Fitting a minibinder to a thioredoxin-like surface

The surface covered by the binder combines two aromatic side chains and a methionine with a long loop that offers both nonpolar packing and backbone hydrogen bonds. Serines and charged residues lie around this patch. It belongs to a thioredoxin-like fold domain-containing protein from Thiomicrospira, and its partner here is a helical minibinder of 73 residues.

Target sequence: MFKKWIAMLLAVGFLAGCDQKAQASLLPEMDNFHFVAQQAREKNIPIMIMFTAYHCEFCSQVDAAVLTPMMRGGLYDGYAMYMRKVSTDNSRQIVFSPSESLSKFDFARMYRADITPTVIFVDWRGLPVAEPLVGSMDVQLYAAMIHQRLNVAYERIGNPMRLPVNPEQMRRPLP

Starting binder: DEELYRIVVEIYEELRAEGFEPDEIFDYLVEYVEARGYDPSSTLSLVRMIMIRKALGDDPIFVKYYRSDRLQQ

Computed backbone of the complex, before any changes:
Amino acid sequence: MFKKWIAMLLAVGFLAGCDQKAQASLLPEMDNFHFVAQQAREKNIPIMIMFTAYHCEFCSQVDAAVLTPMMRGGLYDGYAMYMRKVSTDNSRQIVFSPSESLSKFDFARMYRADITPTVIFVDWRGLPVAEPLVGSMDVQLYAAMIHQRLNVAYERIGNPMRLPVNPEQMRRPLP
Amino acid sequence: DEELYRIVVEIYEELRAEGFEPDEIFDYLVEYVEARGYDPSSTLSLVRMIMIRKALGDDPIFVKYYRSDRLQQ
């Protein structure tokens, strides 16, 4: 992939963008659920977790088109929700409580995330607070579906915040 | 501890039948388990794990997606 022609394309610099996709993600991998949960409790906001895998093309598309832009815009992570991903195709550890860790594979299985992407919304206890987004769907609908899930989650956790139904209403700059 | 797991599940089911919401049951179970002499970290891990599994099994928010399988009805 990037081996020969990216090595040569350090000189050329226009490989078909594959390396850019792999390096563009701002969605943090979660290694410590308990820590994120403590932060979410303090702010009374939900945690969004995308269960992903390396070879999941739709995961990469959603991340690049929706989730990384949400991270970059600064209106979501730490304010509307915490945004994290968990890689399901390895046994790297995730801290579940101060004295207990799980493999990320087992963490995903606990949530029955058999398909990637699976996007869940949980509170600080780890309890589900909105319907998941399971499998592939239209990328342009993804942001609106996240807003819809967040508004359900806010009601369930007693947070008065509400996001607009149409995400473009928040992201409509004047030319 | 299999006996503690069984007791926690029974309390969960009883409180759900009485109309308590999962977050209320979670908070009660943490107090219950700690009162039996378990340290706070072990308590949180146990209760969190049990409650996640129960929520996926009977919480309307998730049940719709996981009960599309006939085995989940």
């Amino acid at each position: 992939m990037f081996k020969k022609w990216i090595a040569m394309l350090l000189a050329v610099g226009f490989l078909a963008g594959c390396d850019q996709k792999a390096q563009a993600s701002l969605l943090p991998e979660m290694d410590n659920f308990h820590f994120v949960a403590q932060q979410a409790r303090e702010k009374n906001i939900p945690i969004m977790i995308m269960f992903t895998a390396y070879h999941c093309e739709f995961c990469s598309q959603v991340d690049a088109a929706v989730l990384t832009p949400m991270m970059r815009g600064g209106l979501y992570d730490g304010y509307a929700m915490y945004m994290r991903k968990v890689s399901t195709d390895n046994s790297r550890q995730i801290v579940f409580s101060p004295s207990e860790s799980l493999s990320k594979f087992d963490f995903a299985r606990m949530y029955r995330a058999d398909i990637t992407p699976t996007v869940i919304f949980v509170d600080w206890r780890g309890l589900p607070v909105a319907e998941p987004l399971v499998g592939s769907m239209d990328v342009q609908l993804y942001a609106a579906m996240i807003h819809q899930r967040l508004n359900v989650a806010y009601e369930r956790i007693g947070n008065p915040m509400r996001l607009p139904v149409n995400p473009e209403q928040m992201r409509r700059p004047l030319p | 501890d299999e006996e503690l797991y069984r007791i926690v599940v029974e309390i969960y089911e009883e409180l759900r039948a009485e109309g308590f919401e999962p977050d209320e049951i979670f908070d009660y179970l943490v107090e219950y388990v700690e009162a039996r002499g378990y340290d706070p970290s072990s308590t949180l891990s146990l209760v969190r794990m049990i409650m996640i599994r129960k929520a996926l099994g009977d919480d309307p928010i998730f049940v719709k997606y996981y009960r599309s399988d006939r085995l989940q009805q």

All structures described here are predictions, and each change in binding is a computational model's judgement of them, with nothing measured in the laboratory.

At the start, helix 3 of the binder lies across target F96, M110, Y111 and the loop around R125. Helix 2 meets target R125 and L127, while helix 4 and the loop before it reach target R112, the stretch from P128 to P132, and R156. Each design makes one or two swaps in the template, meaning the best binder so far, and is compared with it.

The first design combines R48E in helix 3 with Y65E in helix 4, and the modelled interaction gets far weaker. In the template, R48 rests against target F33, F96 and R125 and hydrogen-bonds to the backbone of F96, W124 and R125, while Y65 contacts target E131 and P132. Glutamate cannot donate arginine's hydrogen bonds, and at position 65 it may repel target E131. The model finds no reliable placement for this binder.

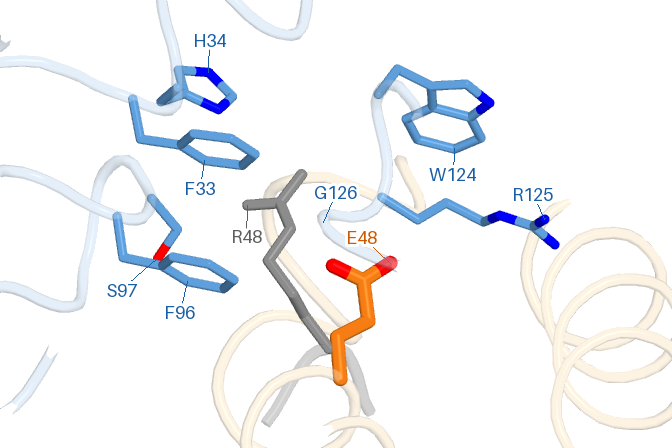
R48E beside target F33, F96, W124 and R125, with the old side chain in gray, the new one in orange and target residues in blue. These views use one predicted model apiece and draw its polar contacts as dashes; the text follows the consensus of the predictions, so the two can differ.

With R48I and Y65N at the same positions, the binder is far less likely to bind, by the model, and its placement is again uncertain. Neither swap adds negative charge, so an acidic replacement is not needed for the loss. Isoleucine lacks arginine's polar tip and asparagine lacks tyrosine's ring, and either could matter.

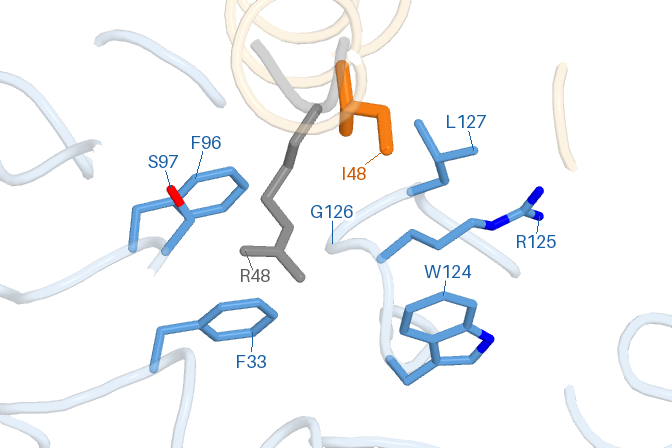
R48I among target F33, F96, W124 and R125.

L44V, alone in helix 3, makes the modelled interaction much weaker. Leucine only grazes target H34, whereas valine sits against target S97. Elsewhere, binder D23 and D27 leave target R125 for target W124 and R41, respectively. Valine branches close to the backbone and may alter how the helix sits, although the contacts do not clearly explain so large a loss.

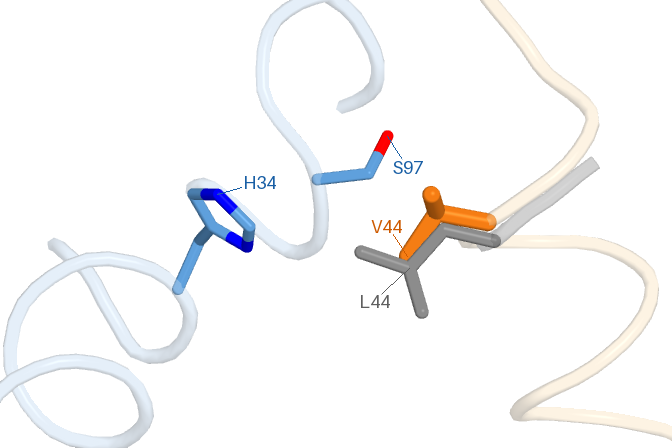
L44V with target H34 and S97.

I52V, further along helix 3, strengthens the modelled interaction. Valine keeps the same neighbours as isoleucine, target F96, M110, Y111 and G126, while binder S41 loses a hydrogen bond to the backbone of target S99. With no contact gained, one possible reading is that the smaller side chain fits this nonpolar patch more comfortably. This design becomes the template.

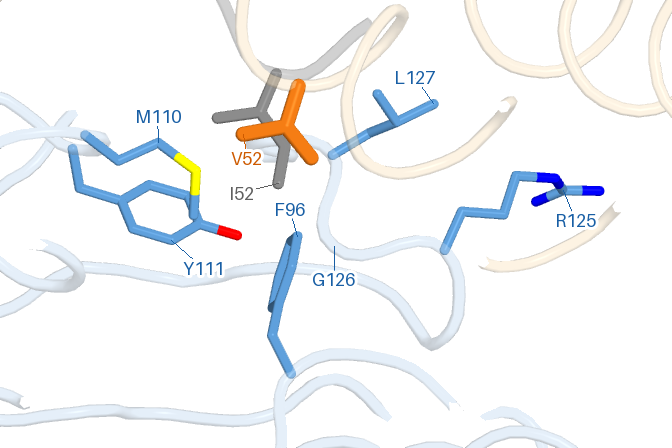
I52V against target F96, M110, Y111 and G126.

Pairing P22N in helix 2 with I61E in the loop after helix 3 makes the binder more likely to bind, by the model. Position 22 makes only glancing contact with target L127 before and after. I61 brushes target R156 in the template, and its replacement lies near target E131, a like charge. These contacts do not account for the gain, but both swaps are carried forward.

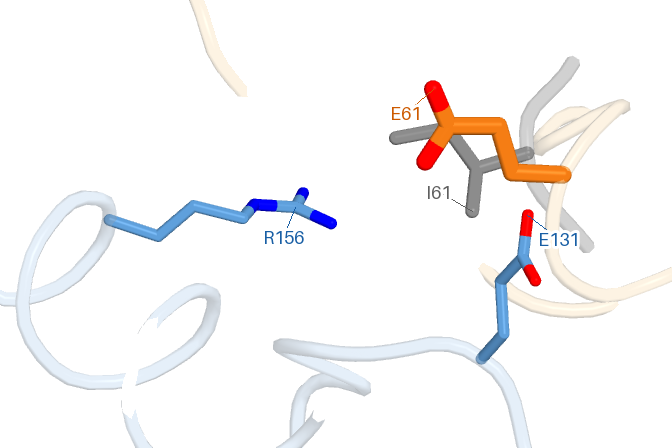
I61E near target E131 and R156.

When L56R in helix 3 joins K64L in helix 4, the modelled interaction weakens greatly. The template has L56 against target Y111 and P128, and K64 in a salt bridge with target E131. The new binder docks differently, with R56 pairing with target E100 and L64 covering target M110, Y111 and P128. Exchanging the nonpolar and charged positions seems to spoil the original match, and the template is kept.

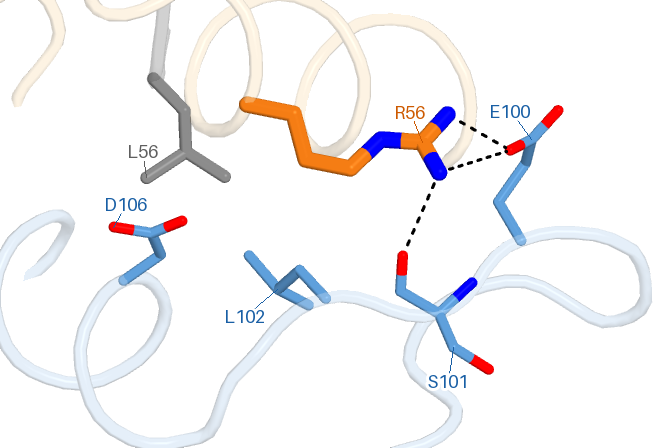
L56R near target E100, S101, L102 and D106, with the old binder overlaid on the new pose.

A design carrying R48T and, in helix 4, L71Y is much less likely to bind, by the model. No dependable complex emerges. L71 has no lasting contact with the target, whereas R48 has its backbone hydrogen bonds and, in this template, another to target H34. Threonine is too short to span these partners, which makes position 48 the likelier cause.

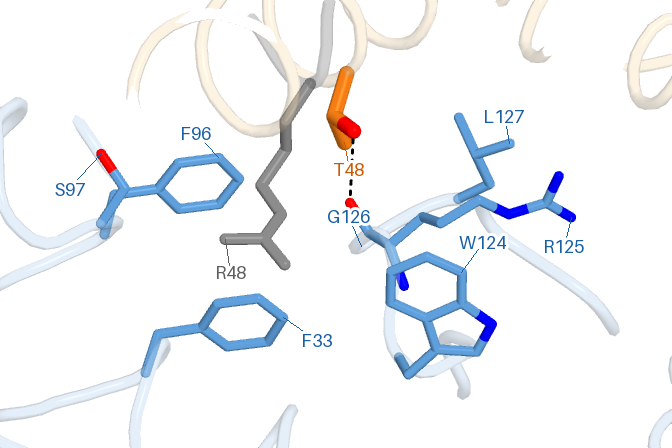
R48T with target F33, F96, W124 and R125.

R48E together with L56V leaves the modelled interaction far weaker, without a trustworthy binding position. Glutamate is a poor partner for the backbone oxygens that arginine can bind, and valine may fall short of target Y111 and P128, which L56 reaches. The two effects cannot be separated here.

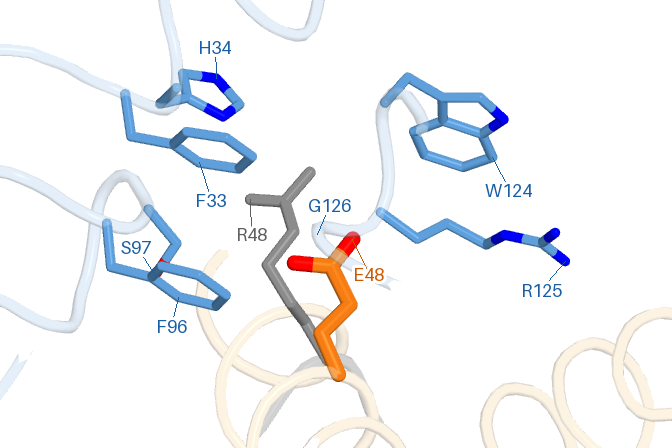
R48E surrounded by target F33, H34, F96, W124 and R125.

After F26Y in helix 2 and V52T, the model rates binding as far less likely and cannot settle on a placement. In the template, F26 lies on target W124, R125 and L127, and V52 occupies the patch around target F96 and Y111. Each swap puts a hydroxyl into a packing contact, where it may lose water without finding another hydrogen-bond partner.

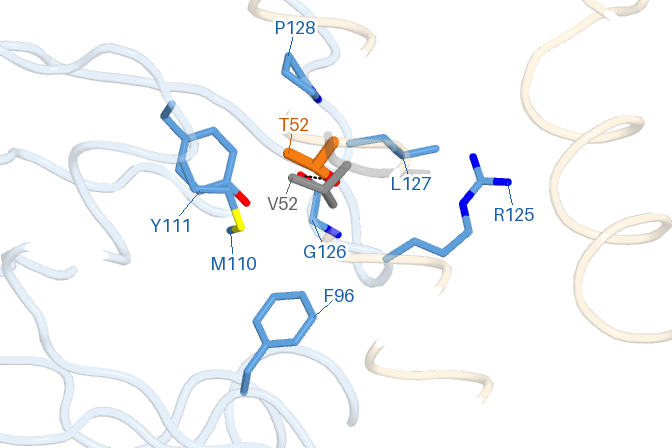
V52T beside target F96, M110, Y111 and G126.

M51V and A55I, a turn apart on helix 3, give a stronger modelled interaction. Valine preserves methionine's contact with target L127, and isoleucine presses against target L127 and P128, which alanine scarcely reaches. Binder S41 also gains hydrogen bonds to target S97 and S99, though some contacts are lost, including that of binder F26 with target W124. Fuller coverage of the nonpolar loop is a plausible explanation, but neither swap is tested alone. Both enter the template.

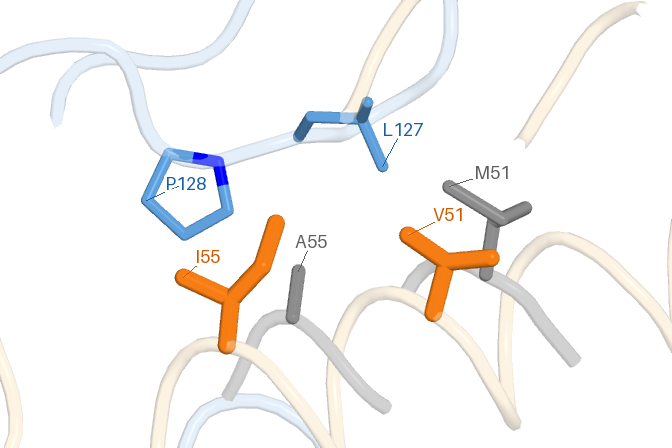
A55I and M51V alongside target L127 and P128.

With F26H and R48W, the modelled interaction becomes much weaker, and the docking is unresolved. Histidine is more polar than the phenylalanine lying on target R125 and L127. Tryptophan offers a broad surface but cannot reproduce arginine's set of hydrogen bonds, so bulk at position 48 is probably no substitute for them.

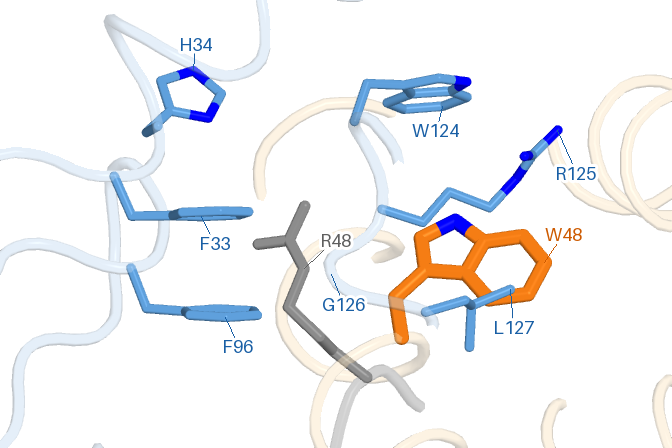
R48W among target F33, H34, F96, W124 and R125.

D23N in helix 2, combined with R48T, makes the design far less likely to bind, by the model. Here there is a predicted complex to inspect. T48 touches only target F96, and arginine's backbone hydrogen bonds are gone. N23 merely skims target R125 and L127, where aspartate leans on R125. Both swaps thus appear to loosen the hold on the same target loop.

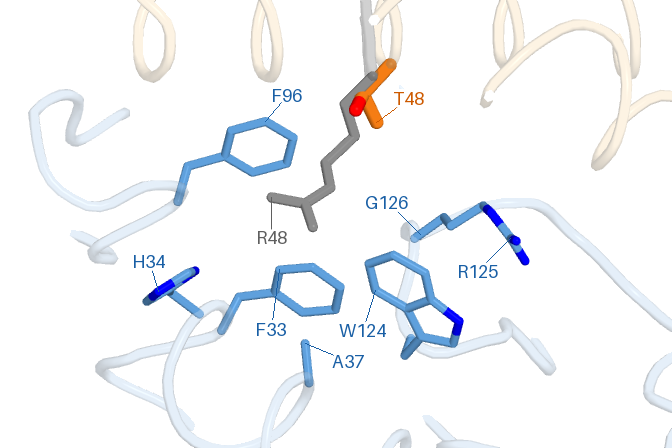
R48T near target F33, A37, F96 and R125.

The single swap Y66F in helix 4 sharply weakens the modelled interaction. The ring still meets target R112 and P132 and adds I120. Further away, binder S41 loses hydrogen bonds to target S97 and S99, while binder S45 gains bonds to S99. The hydroxyl appears to matter, and in the starting complex Y66 does hydrogen-bond to the target backbone. The current template shows no such bond, however, so the reason remains uncertain.

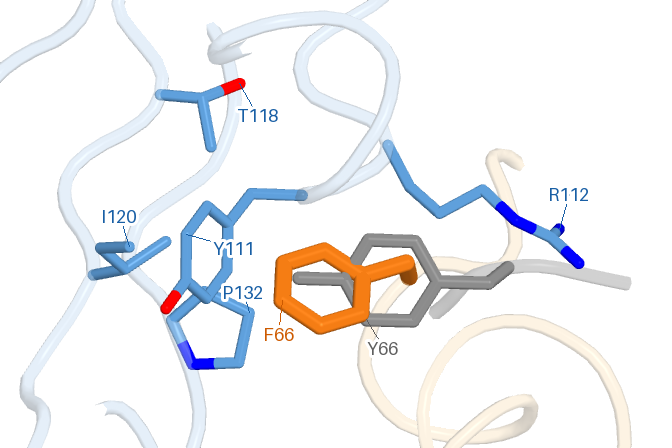
Y66F with target R112, I120 and P132.

Combining D23N with L44F makes binding much less likely, by the model. N23 stays against target R125, but position 44 moves from target S97 to W124, and binder S41 loses contacts along target S97 to S99. The larger ring may pull this end of helix 3 away from its polar partners.

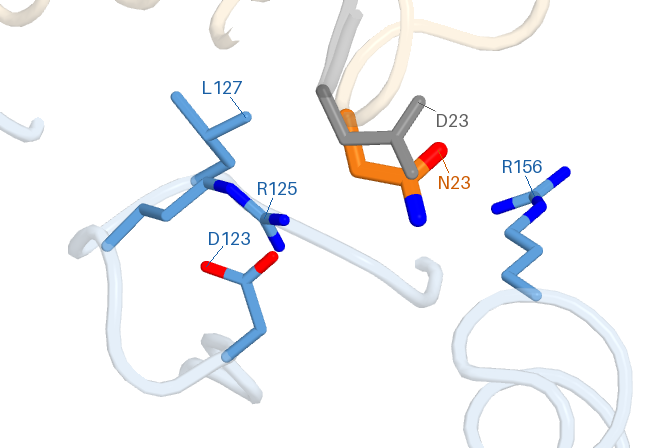
D23N beside target D123, R125, L127 and R156.

L44M and E61V together yield a far weaker modelled interaction. Methionine gives up leucine's contact with target S97 and hardly reaches W124. In this template E61 forms a salt bridge with target R156, which valine trades for packing against target E131. Either loss could contribute, as could a new close approach between binder R53 and target R112, both positive.

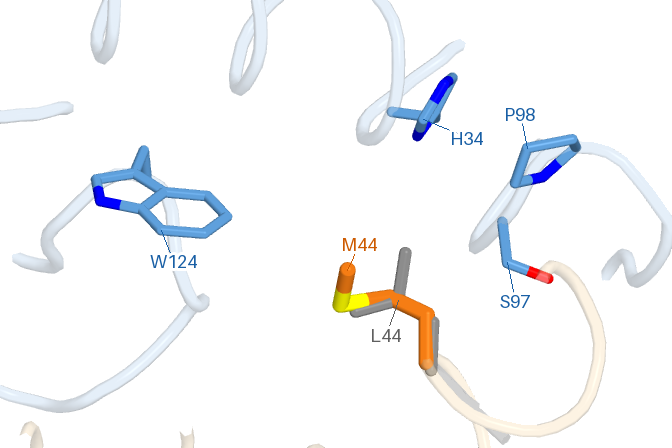
L44M near target H34, S97, P98 and W124.

With F62A in the loop before helix 4 and Q73K at the chain's end, the design is less likely to bind, by the model. F62 covers target P128, V129 and A130, whereas alanine holds no stable contact, and the binder shifts. Position 73 has no persistent partner in either form, so the missing ring is the more probable cause.

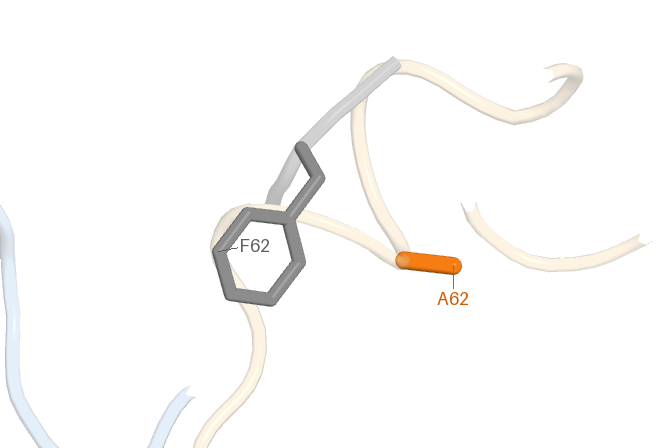
F62A with the old binder overlaid on the new pose and no target residue near enough to draw.

Under N22S and Y66K, the modelled interaction gets much weaker. Serine loses asparagine's faint contact with target L127. Lysine leaves tyrosine's place on target R112 and P132 for a salt bridge with target E155, and the binder shifts, losing contacts at S41. The new charge pair apparently does not repay what is lost.

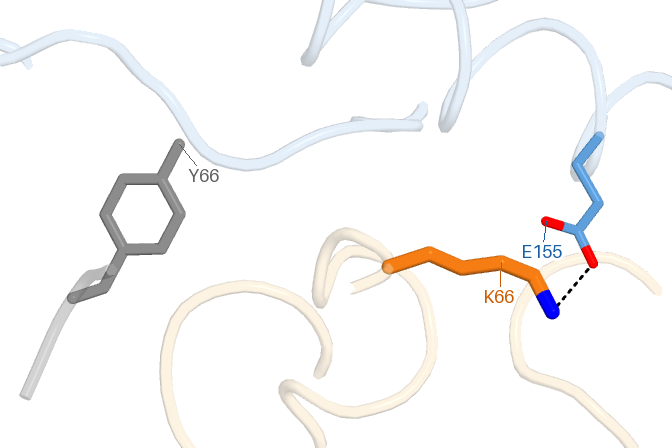
Y66K and target E155, with the old binder overlaid on the new pose.

The best design overall is therefore the template carrying P22N, M51V, I52V, A55I and I61E. Its interface is predicted with confidence, and its modelled interaction is far stronger than that of the starting binder.

Final binder: DEELYRIVVEIYEELRAEGFENDEIFDYLVEYVEARGYDPSSTLSLVRMIVVRKILGDDPEFVKYYRSDRLQQ

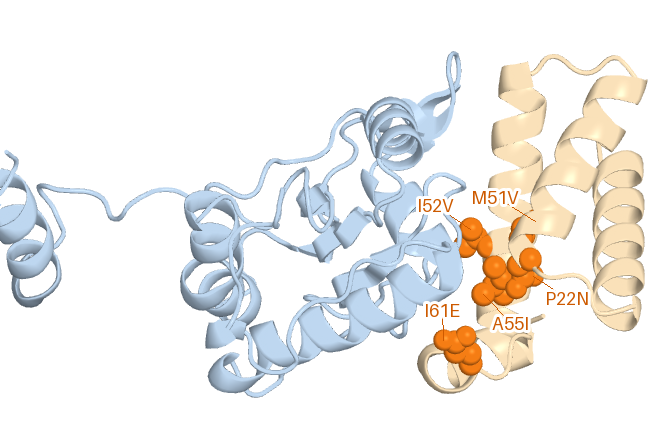
The final complex, with the target in pale blue, the binder in pale orange and side chains that differ from the start as orange spheres.

The predictions favor a binder anchored by helix 3, with arginine at position 48 reaching the backbone of target F96, W124 and R125. Every design that replaces it fares far worse, although each also carries a second swap. Beside this anchor they favor nonpolar side chains of suitable size: valine at 52 near target Y111, valine at 51 paired with isoleucine at 55 over target L127 and P128, and leucine at 44 and 56. Binder serines 41, 42 and 45 supply hydrogen bonds along target S97 to E100.

Around this core, the favored binder keeps phenylalanine at 26 and 62 against the target's long loop and tyrosine at 65 and 66 near target P132. Acidic residues at 27 and 61 face target R125 and R156, respectively. The clearest changes to avoid, each tested alone, are valine at 44 and removal of the hydroxyl at 66. The paired swaps also argue against adding polarity at 26, 52 or 56, removing the ring at 62, or giving up established packing for a new salt bridge.